Mutations in a minibinder against a Pseudonocardia PE domain-containing protein

Target sequence: MVSSRTATTPDDVVADLPPQQWNSDTAVSYEAAQEAINEVLACYVALLEREGTKPAPHRERIEDLRARIADCAHQQRVLSPKYSGELATVRGSYSRRLAELRDELG

Starting binder, 90 residues: GDRVDVKEEEKGDSKVSVLVVLDEDMGVTTVIIVINFRGRVKVFMFNRPAAPNVDVEIRVEEEEDGVSATVIVTDLDTGEVLLSVTVSHN

Predicted complex (target, then binder):
């Protein structure tokens, strides 16, 4: 978590007649896609750490893991809440990748 | 491809890894902070203008129910601080 400020204003929006319905399915989908990418990125970091602690680390594996981490960072940077189909595709592919990586981490 | 530099700091039950990803084509440096606290991993990401030469300082403070990491990334070519944040995990 980026260090969040202690709230001097009691709360953002809730203090007044807050909307009882937030029609933000795209915002929820965006957050879910970003979380899927975060989880995959964390798995790649764990694999990089594991490889780096081996007595004879494989250089090609390390470079591949670093490239995969960079790909995750790129995807998070370009992901947009504007296109719901893209959000679903990204979430799906990263969720599938996550399952594969969790099996590898065992 | 991109260049990725890694620096790590451990304290107690915590490991903090900072990855600095340089994408010269896009002109972006991405700082990724990974906190592993007792096996639970949390990731933070920050984007900055590209900086091919940086210094990374990591300070880890562990508490009974959590950990915080202060990360300072300095551009060694300009002397400017690109990132100065404290992030936490519990």

The starting binder laid its β-strands across a helical surface of the target, a PE domain-containing protein from Pseudonocardia. The site had a nonpolar centre, including target Leu41, Val45, Ile69, Ala70 and Ala73, bordered by the charged Glu49, Arg66 and Arg77. All structures and effects on binding were computed, and are plausible estimates rather than measurements. Each trial modified the running best, initially the starting binder, and only mutations that improved on it were kept.

In trial 1, L19R+V21A was predicted to hinder binding. Binder Leu19 had rested against target Val45 and Ile69, and binder Val21 against target Ala70, but the variant could not be placed reliably. Putting a charge on this nonpolar patch while shortening a neighbour probably spoiled the fit.

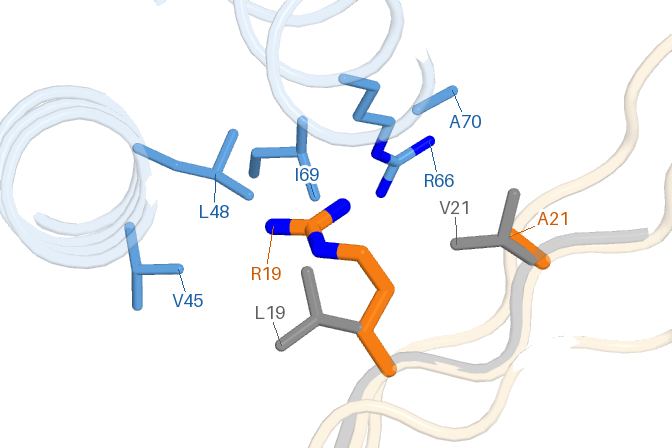
L19R+V21A overlaid on the earlier pose, with old side chains in gray, new ones in orange, and target residues including Val45, Ile69 and Ala70 in blue. These views use one predicted model apiece and draw its polar contacts as dashes; a bond that most other predictions lack is treated as absent in the text.

Trial 2 tried E10Y+M45L, and modelled binding held steady. Binder position 10 made no lasting contact with either side chain. The pose shifted, and binder position 45 exchanged target Ala73 and Gln76 for Leu41, perhaps an even trade.

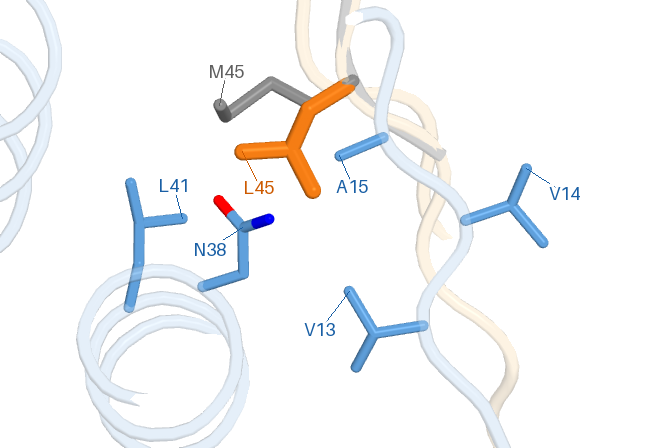
M45L near target Val13, Asn38 and Leu41, with the old binder overlaid on the new pose.

Computationally, the binder carrying V28I in trial 3 bound comparably to the running best. Despite a shift in pose, isoleucine lay against target Arg77 as valine had, so the extra carbon apparently added little.

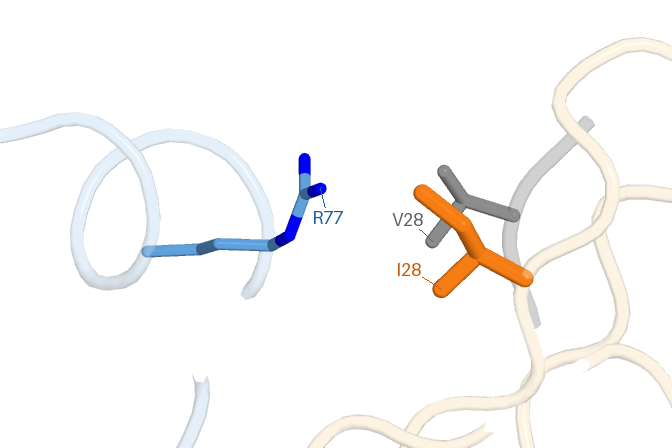
V28I beside target Arg77.

Predicted binding improved with N36R in trial 4, and the mutation was carried forward. Binder Asn36, on strand 3, had no stable partner, whereas arginine grazed target Ala46 and Glu49 in a shifted pose. A long, positive side chain may suit this acidic edge, although such light contact explained the gain only partly.

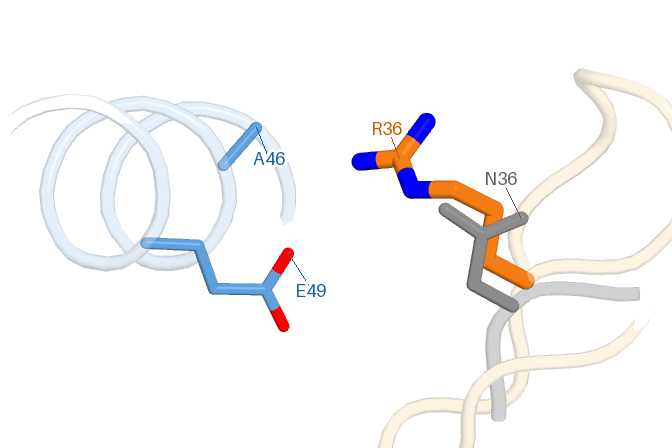
N36R beside target Ala46 and Glu49.

Following V4W+N47Q in trial 5, the binder was expected to bind far more weakly. Binder Val4 had leaned on target Arg66, and binder Asn47 on target Arg77, while the variant had no dependable pose. The bulky tryptophan or the longer amide could each have disturbed the fit.

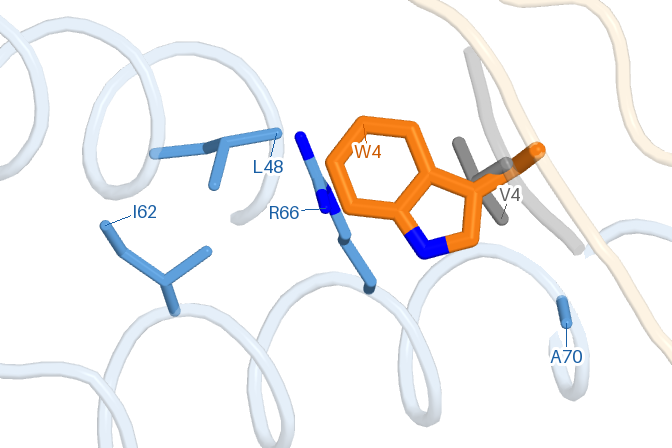
V4W overlaid on the earlier pose, near target Leu48, Ile62, Arg66 and Ala70.

The change in trial 6 was R36I, and the computed verdict was strongly destabilizing for binding. Binder Arg36 had just reached target Ala46 and Glu49; with isoleucine, the binder's placement became uncertain. Since asparagine had been tolerated here, a branched nonpolar side chain may have been a problem beyond the loss of charge.

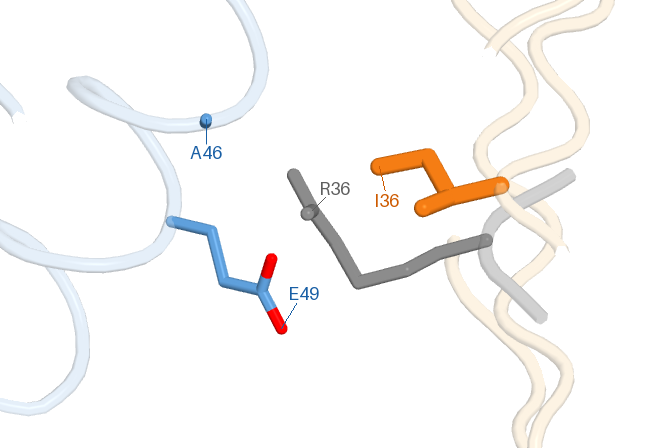
R36I beside target Ala46 and Glu49.

For this binder, T30P in trial 7 greatly hindered predicted binding. Binder Thr30 had touched target Ala73 and hydrogen-bonded to Arg77, and no convincing complex emerged with proline. Proline lacks both the hydroxyl and a backbone amide hydrogen, so it probably removed that bond and distorted strand 3.

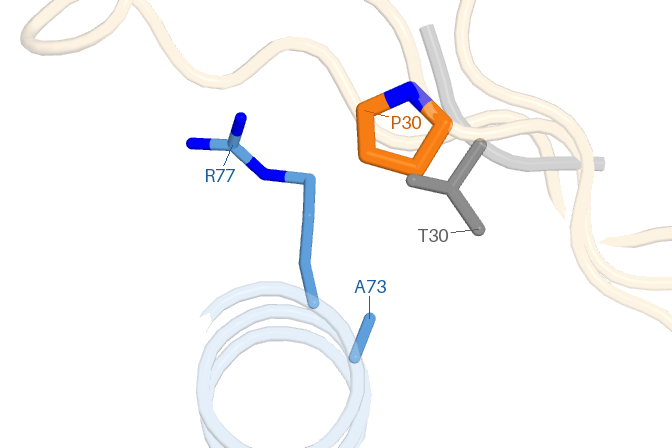
T30P beside target Ala73 and Arg77.

Trial 8 tried L19F+I32F, and modelled binding dropped. Binder Phe19 kept target Val45 and Ile69 and added Leu48, while binder Phe32 kept target Leu41 and added Ala73. Binder Val41 also met target Ala42. These added contacts did not explain the loss, though rigid rings may fit here less well than aliphatic side chains.

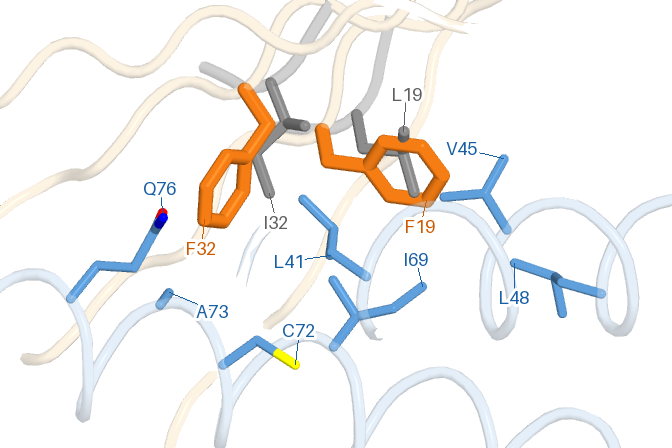
L19F+I32F among target Leu41, Val45, Leu48, Ile69 and Ala73.

Computationally, the binder carrying S84D+S88T in trial 9 bound better than the running best, and both mutations were kept. Neither serine, on binder strand 7, had engaged the target consistently. Binder Asp84 now formed backbone hydrogen bonds with target Arg5 and Thr6, and binder Thr88 with target Met1, suggesting strand pairing with the target's N-terminal segment. Binder Phe44 also gained target Val2 and Val14, and binder Met45 bonded to target Val13 through their backbones. The benefit probably came from this broader interface and could not be assigned to either mutation.

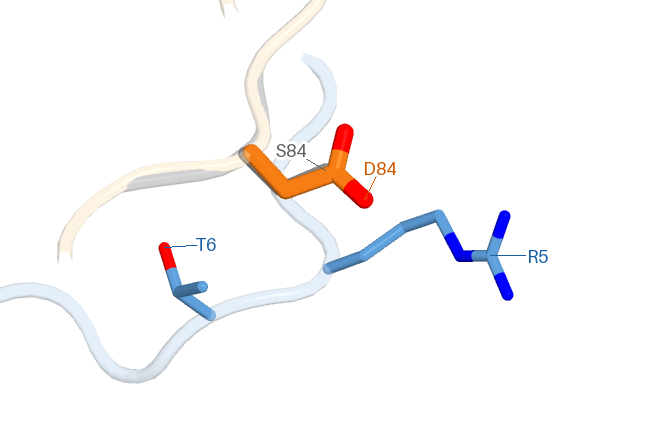
S84D near target Arg5 and Thr6, with the old binder overlaid on the new pose.

Predicted binding worsened with M45L+T88S in trial 10. Binder Met45 had contacted target Val13, Ala73 and Gln76, but leucine retained only Gln76, and binder Ser88 lost the backbone bond to target Met1. M45L had been tolerated in trial 2, so either T88S was responsible or methionine mattered more in the broader interface.

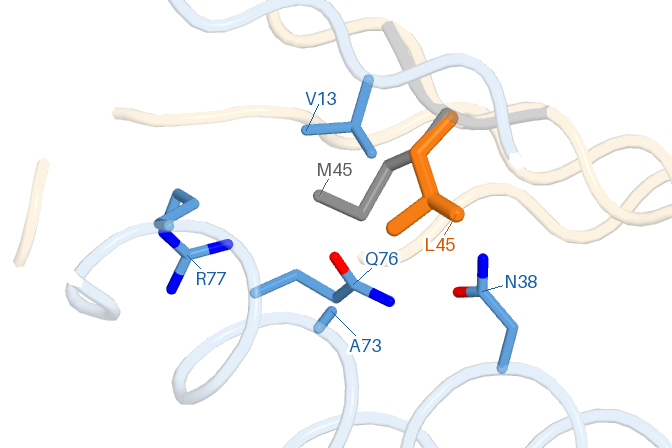
M45L near target Val13, Ala73 and Gln76.

Following V43M in trial 11, the binder was expected to bind much more weakly. Binder Val43 had sat against target Asn38 and Leu41. Methionine also reached target Val13 and Ala42, but the pose moved and its backbone partner switched from target Ala15 to Val14. Binder Arg36, Phe44 and Met45 each lost an interaction, suggesting that the longer side chain displaced its neighbours.

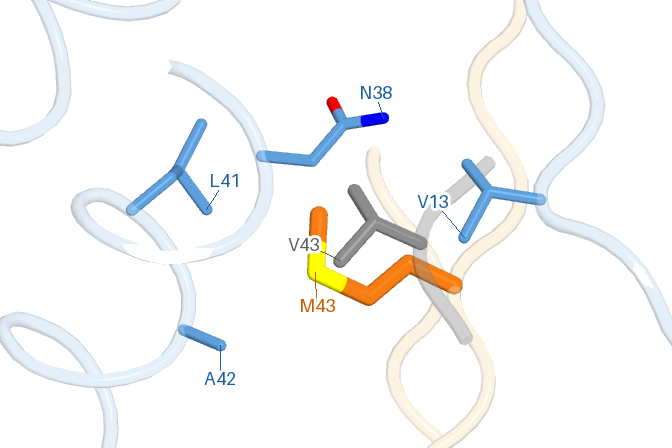
V43M among target Val13, Asn38, Leu41 and Ala42.

In trial 12 the change was V28E+T88M, computed to be strongly destabilizing for binding. Binder Met88 kept the backbone bond to target Met1 and added packing there. Binder Glu28, however, lost valine's contact with target Arg77, and the salt bridge from binder Asp23 to that arginine disappeared. This disruption plausibly outweighed contacts gained elsewhere, although neither mutation was tested alone.

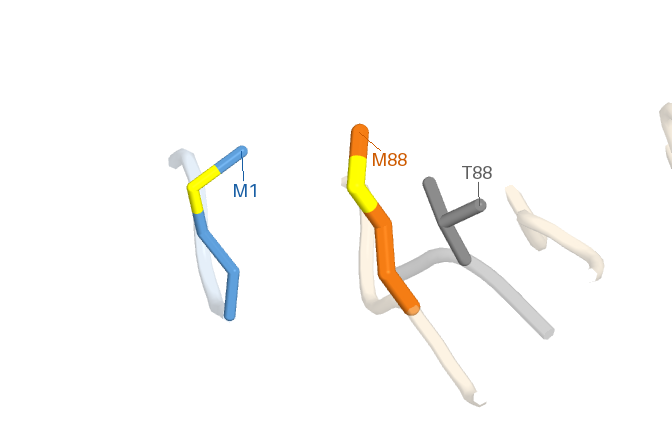
T88M beside target Met1.

In trial 13, D2V was predicted to help binding and was carried forward. Binder Asp2 had pressed against target Ala70, which valine only brushed. Packing therefore did not account for the gain; removing a charge from beside a nonpolar residue may have done so.

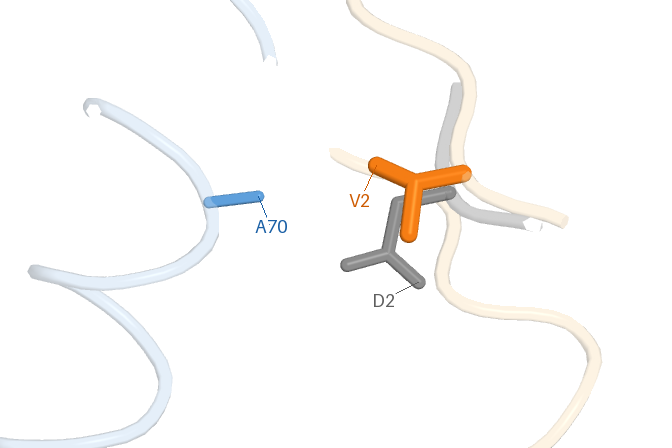
D2V beside target Ala70.

Trial 14 tried D84L+T86R, and modelled binding fell. Binder Asp84 had by then added a salt bridge to its backbone pairing with target Arg5, and binder Thr86 had paired with target Ser3. Both positions disengaged as the pose shifted, consistent with a loosening of the strand pairing.

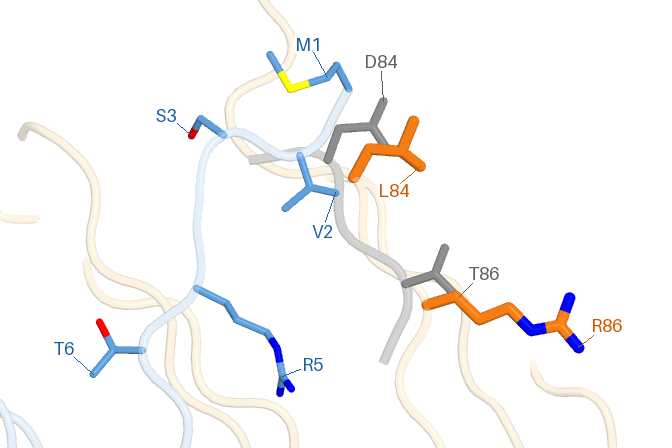
D84L+T86R alongside target Met1, Val2, Ser3, Arg5 and Thr6.

Computationally, the binder carrying V43Q in trial 15 bound far less well than the running best. Binder Val43 had touched target Asn38, whereas glutamine hydrogen-bonded to the target backbone at Asn38 and Ala42 and contacted Leu41. Binder strand 1 gained contacts, but binder Thr30 lost target Ala73. Together with V43M, this suggested little room for a longer side chain, polar or not.

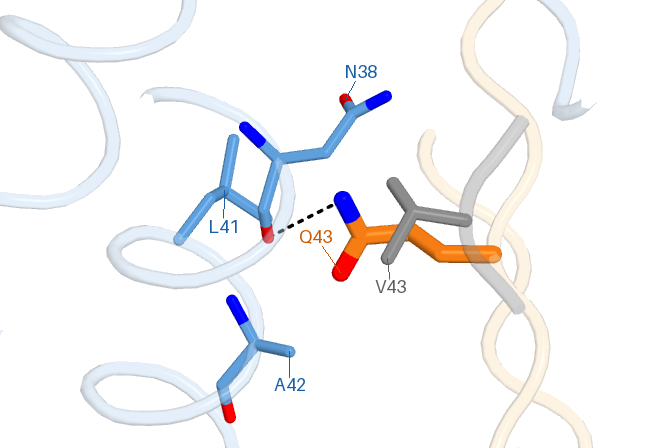
V43Q among target Asn38, Leu41 and Ala42.

Predicted binding held with D84S in trial 16, and the running best retained Asp84. The pose shifted, and serine lacked aspartate's contacts with target Arg5 and Thr6. Those contacts thus appeared dispensable, which pointed toward S88T in trial 9 and T86R in trial 14 without proving either responsible.

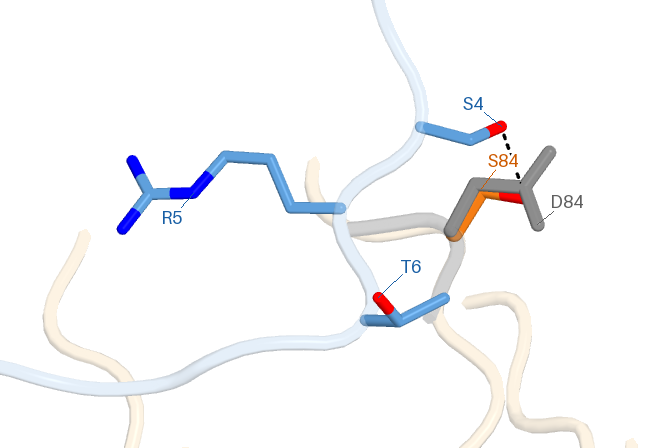
D84S near target Ser4, Arg5 and Thr6.

Following V6M+M26E in trial 17, the binder was expected to bind more strongly, and both mutations were kept. Binder Val6 had scarcely reached target Leu48, while methionine settled against both Leu48 and Glu49. In a binder loop, Met26 no longer had a steady partner, but glutamate hydrogen-bonded to target His74 and formed a salt bridge with Arg77. Longer reach, complementary charge or both could have helped.

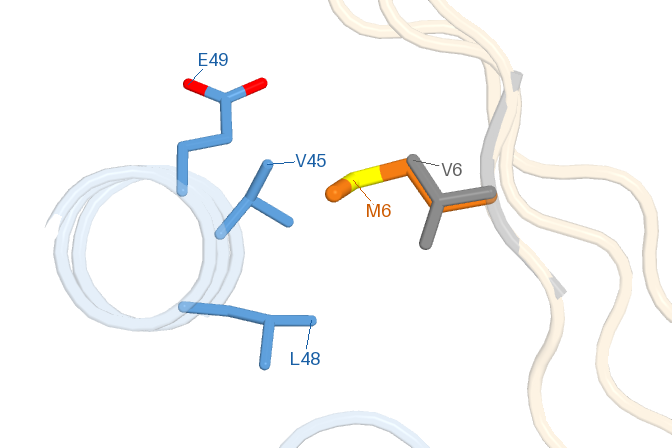
V6M near target Val45, Leu48 and Glu49.

For D23E+V87Y in trial 18, the computed verdict was strongly destabilizing for binding. Binder Asp23 had formed a salt bridge with target Arg77, and binder Val87 had nestled against target Val2. The variant's position was unresolved, and either enlarged side chain might have upset a close fit.

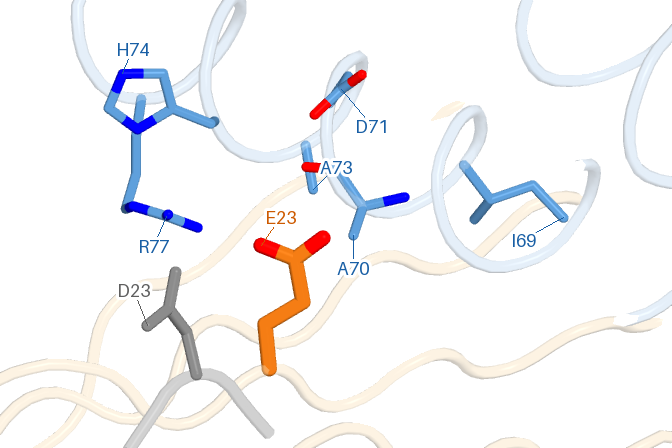
D23E overlaid on the earlier pose, near target Ala70, Ala73, His74 and Arg77.

For this binder, L19H+T30I in trial 19 greatly hindered predicted binding. Binder His19 kept target Val45 but exchanged Ile69 for Glu49. Binder Ile30 lost threonine's contacts with target Ala73 and Arg77 and only skimmed Arg66. The binder shifted, its Asp23 pairing with target Arg66 and its Met6 leaving target Leu48. Added polarity at the centre and the missing hydroxyl may both have contributed.

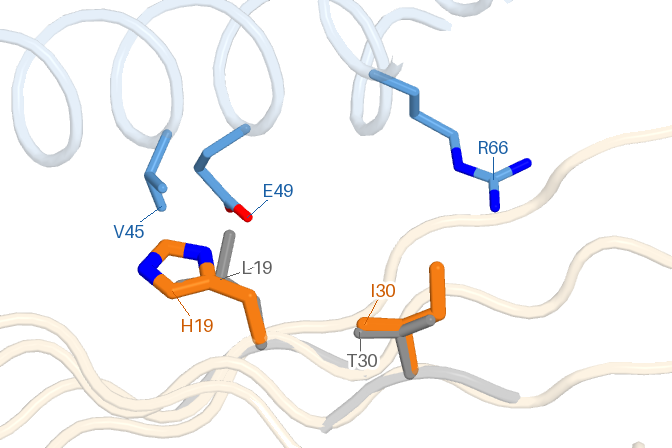
L19H+T30I near target Val45, Glu49 and Arg66, with the old binder overlaid on the new pose.

The best design overall came from trial 17, carried D2V+V6M+M26E+N36R+S84D+S88T, and was predicted to bind far better than the start, with a confidently modelled interface.

Its sequence: GVRVDMKEEEKGDSKVSVLVVLDEDEGVTTVIIVIRFRGRVKVFMFNRPAAPNVDVEIRVEEEEDGVSATVIVTDLDTGEVLLDVTVTHN

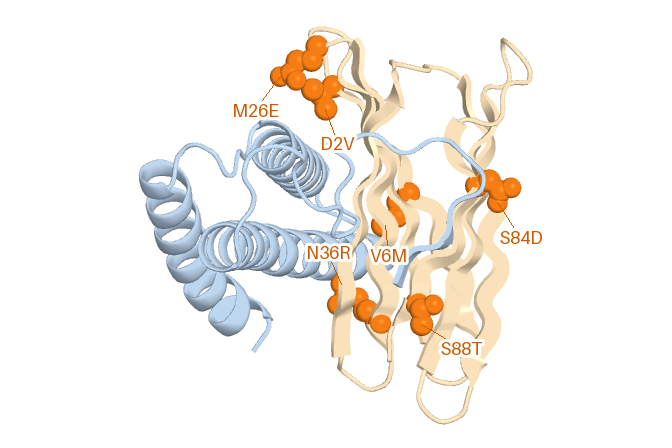
The whole final complex, with the target in pale blue, the binder in pale orange and side chains that differ from the start as orange spheres.

The predictions favored moderately sized nonpolar side chains over the target's helices, at binder Val4, Leu19, Val21, Ile32 and Val43, with flexible methionines at positions 6 and 45. They favored complementary polar groups at the edges: binder Asp23, Glu26 and Thr30 around target Arg77, supported by binder Val28, binder Lys15 at target Glu49, and binder Arg36 reaching the backbone of target Ala42. Binder Thr86, Val87 and Thr88 extended the interface along the target's N-terminal strand, where small β-branched residues appeared suitable. The clearest things to avoid were longer side chains at binder position 43, proline at 30 and isoleucine at 36. Paired mutations also argued, less directly, against charged, polar or aromatic replacements over the nonpolar centre, even when they added contacts.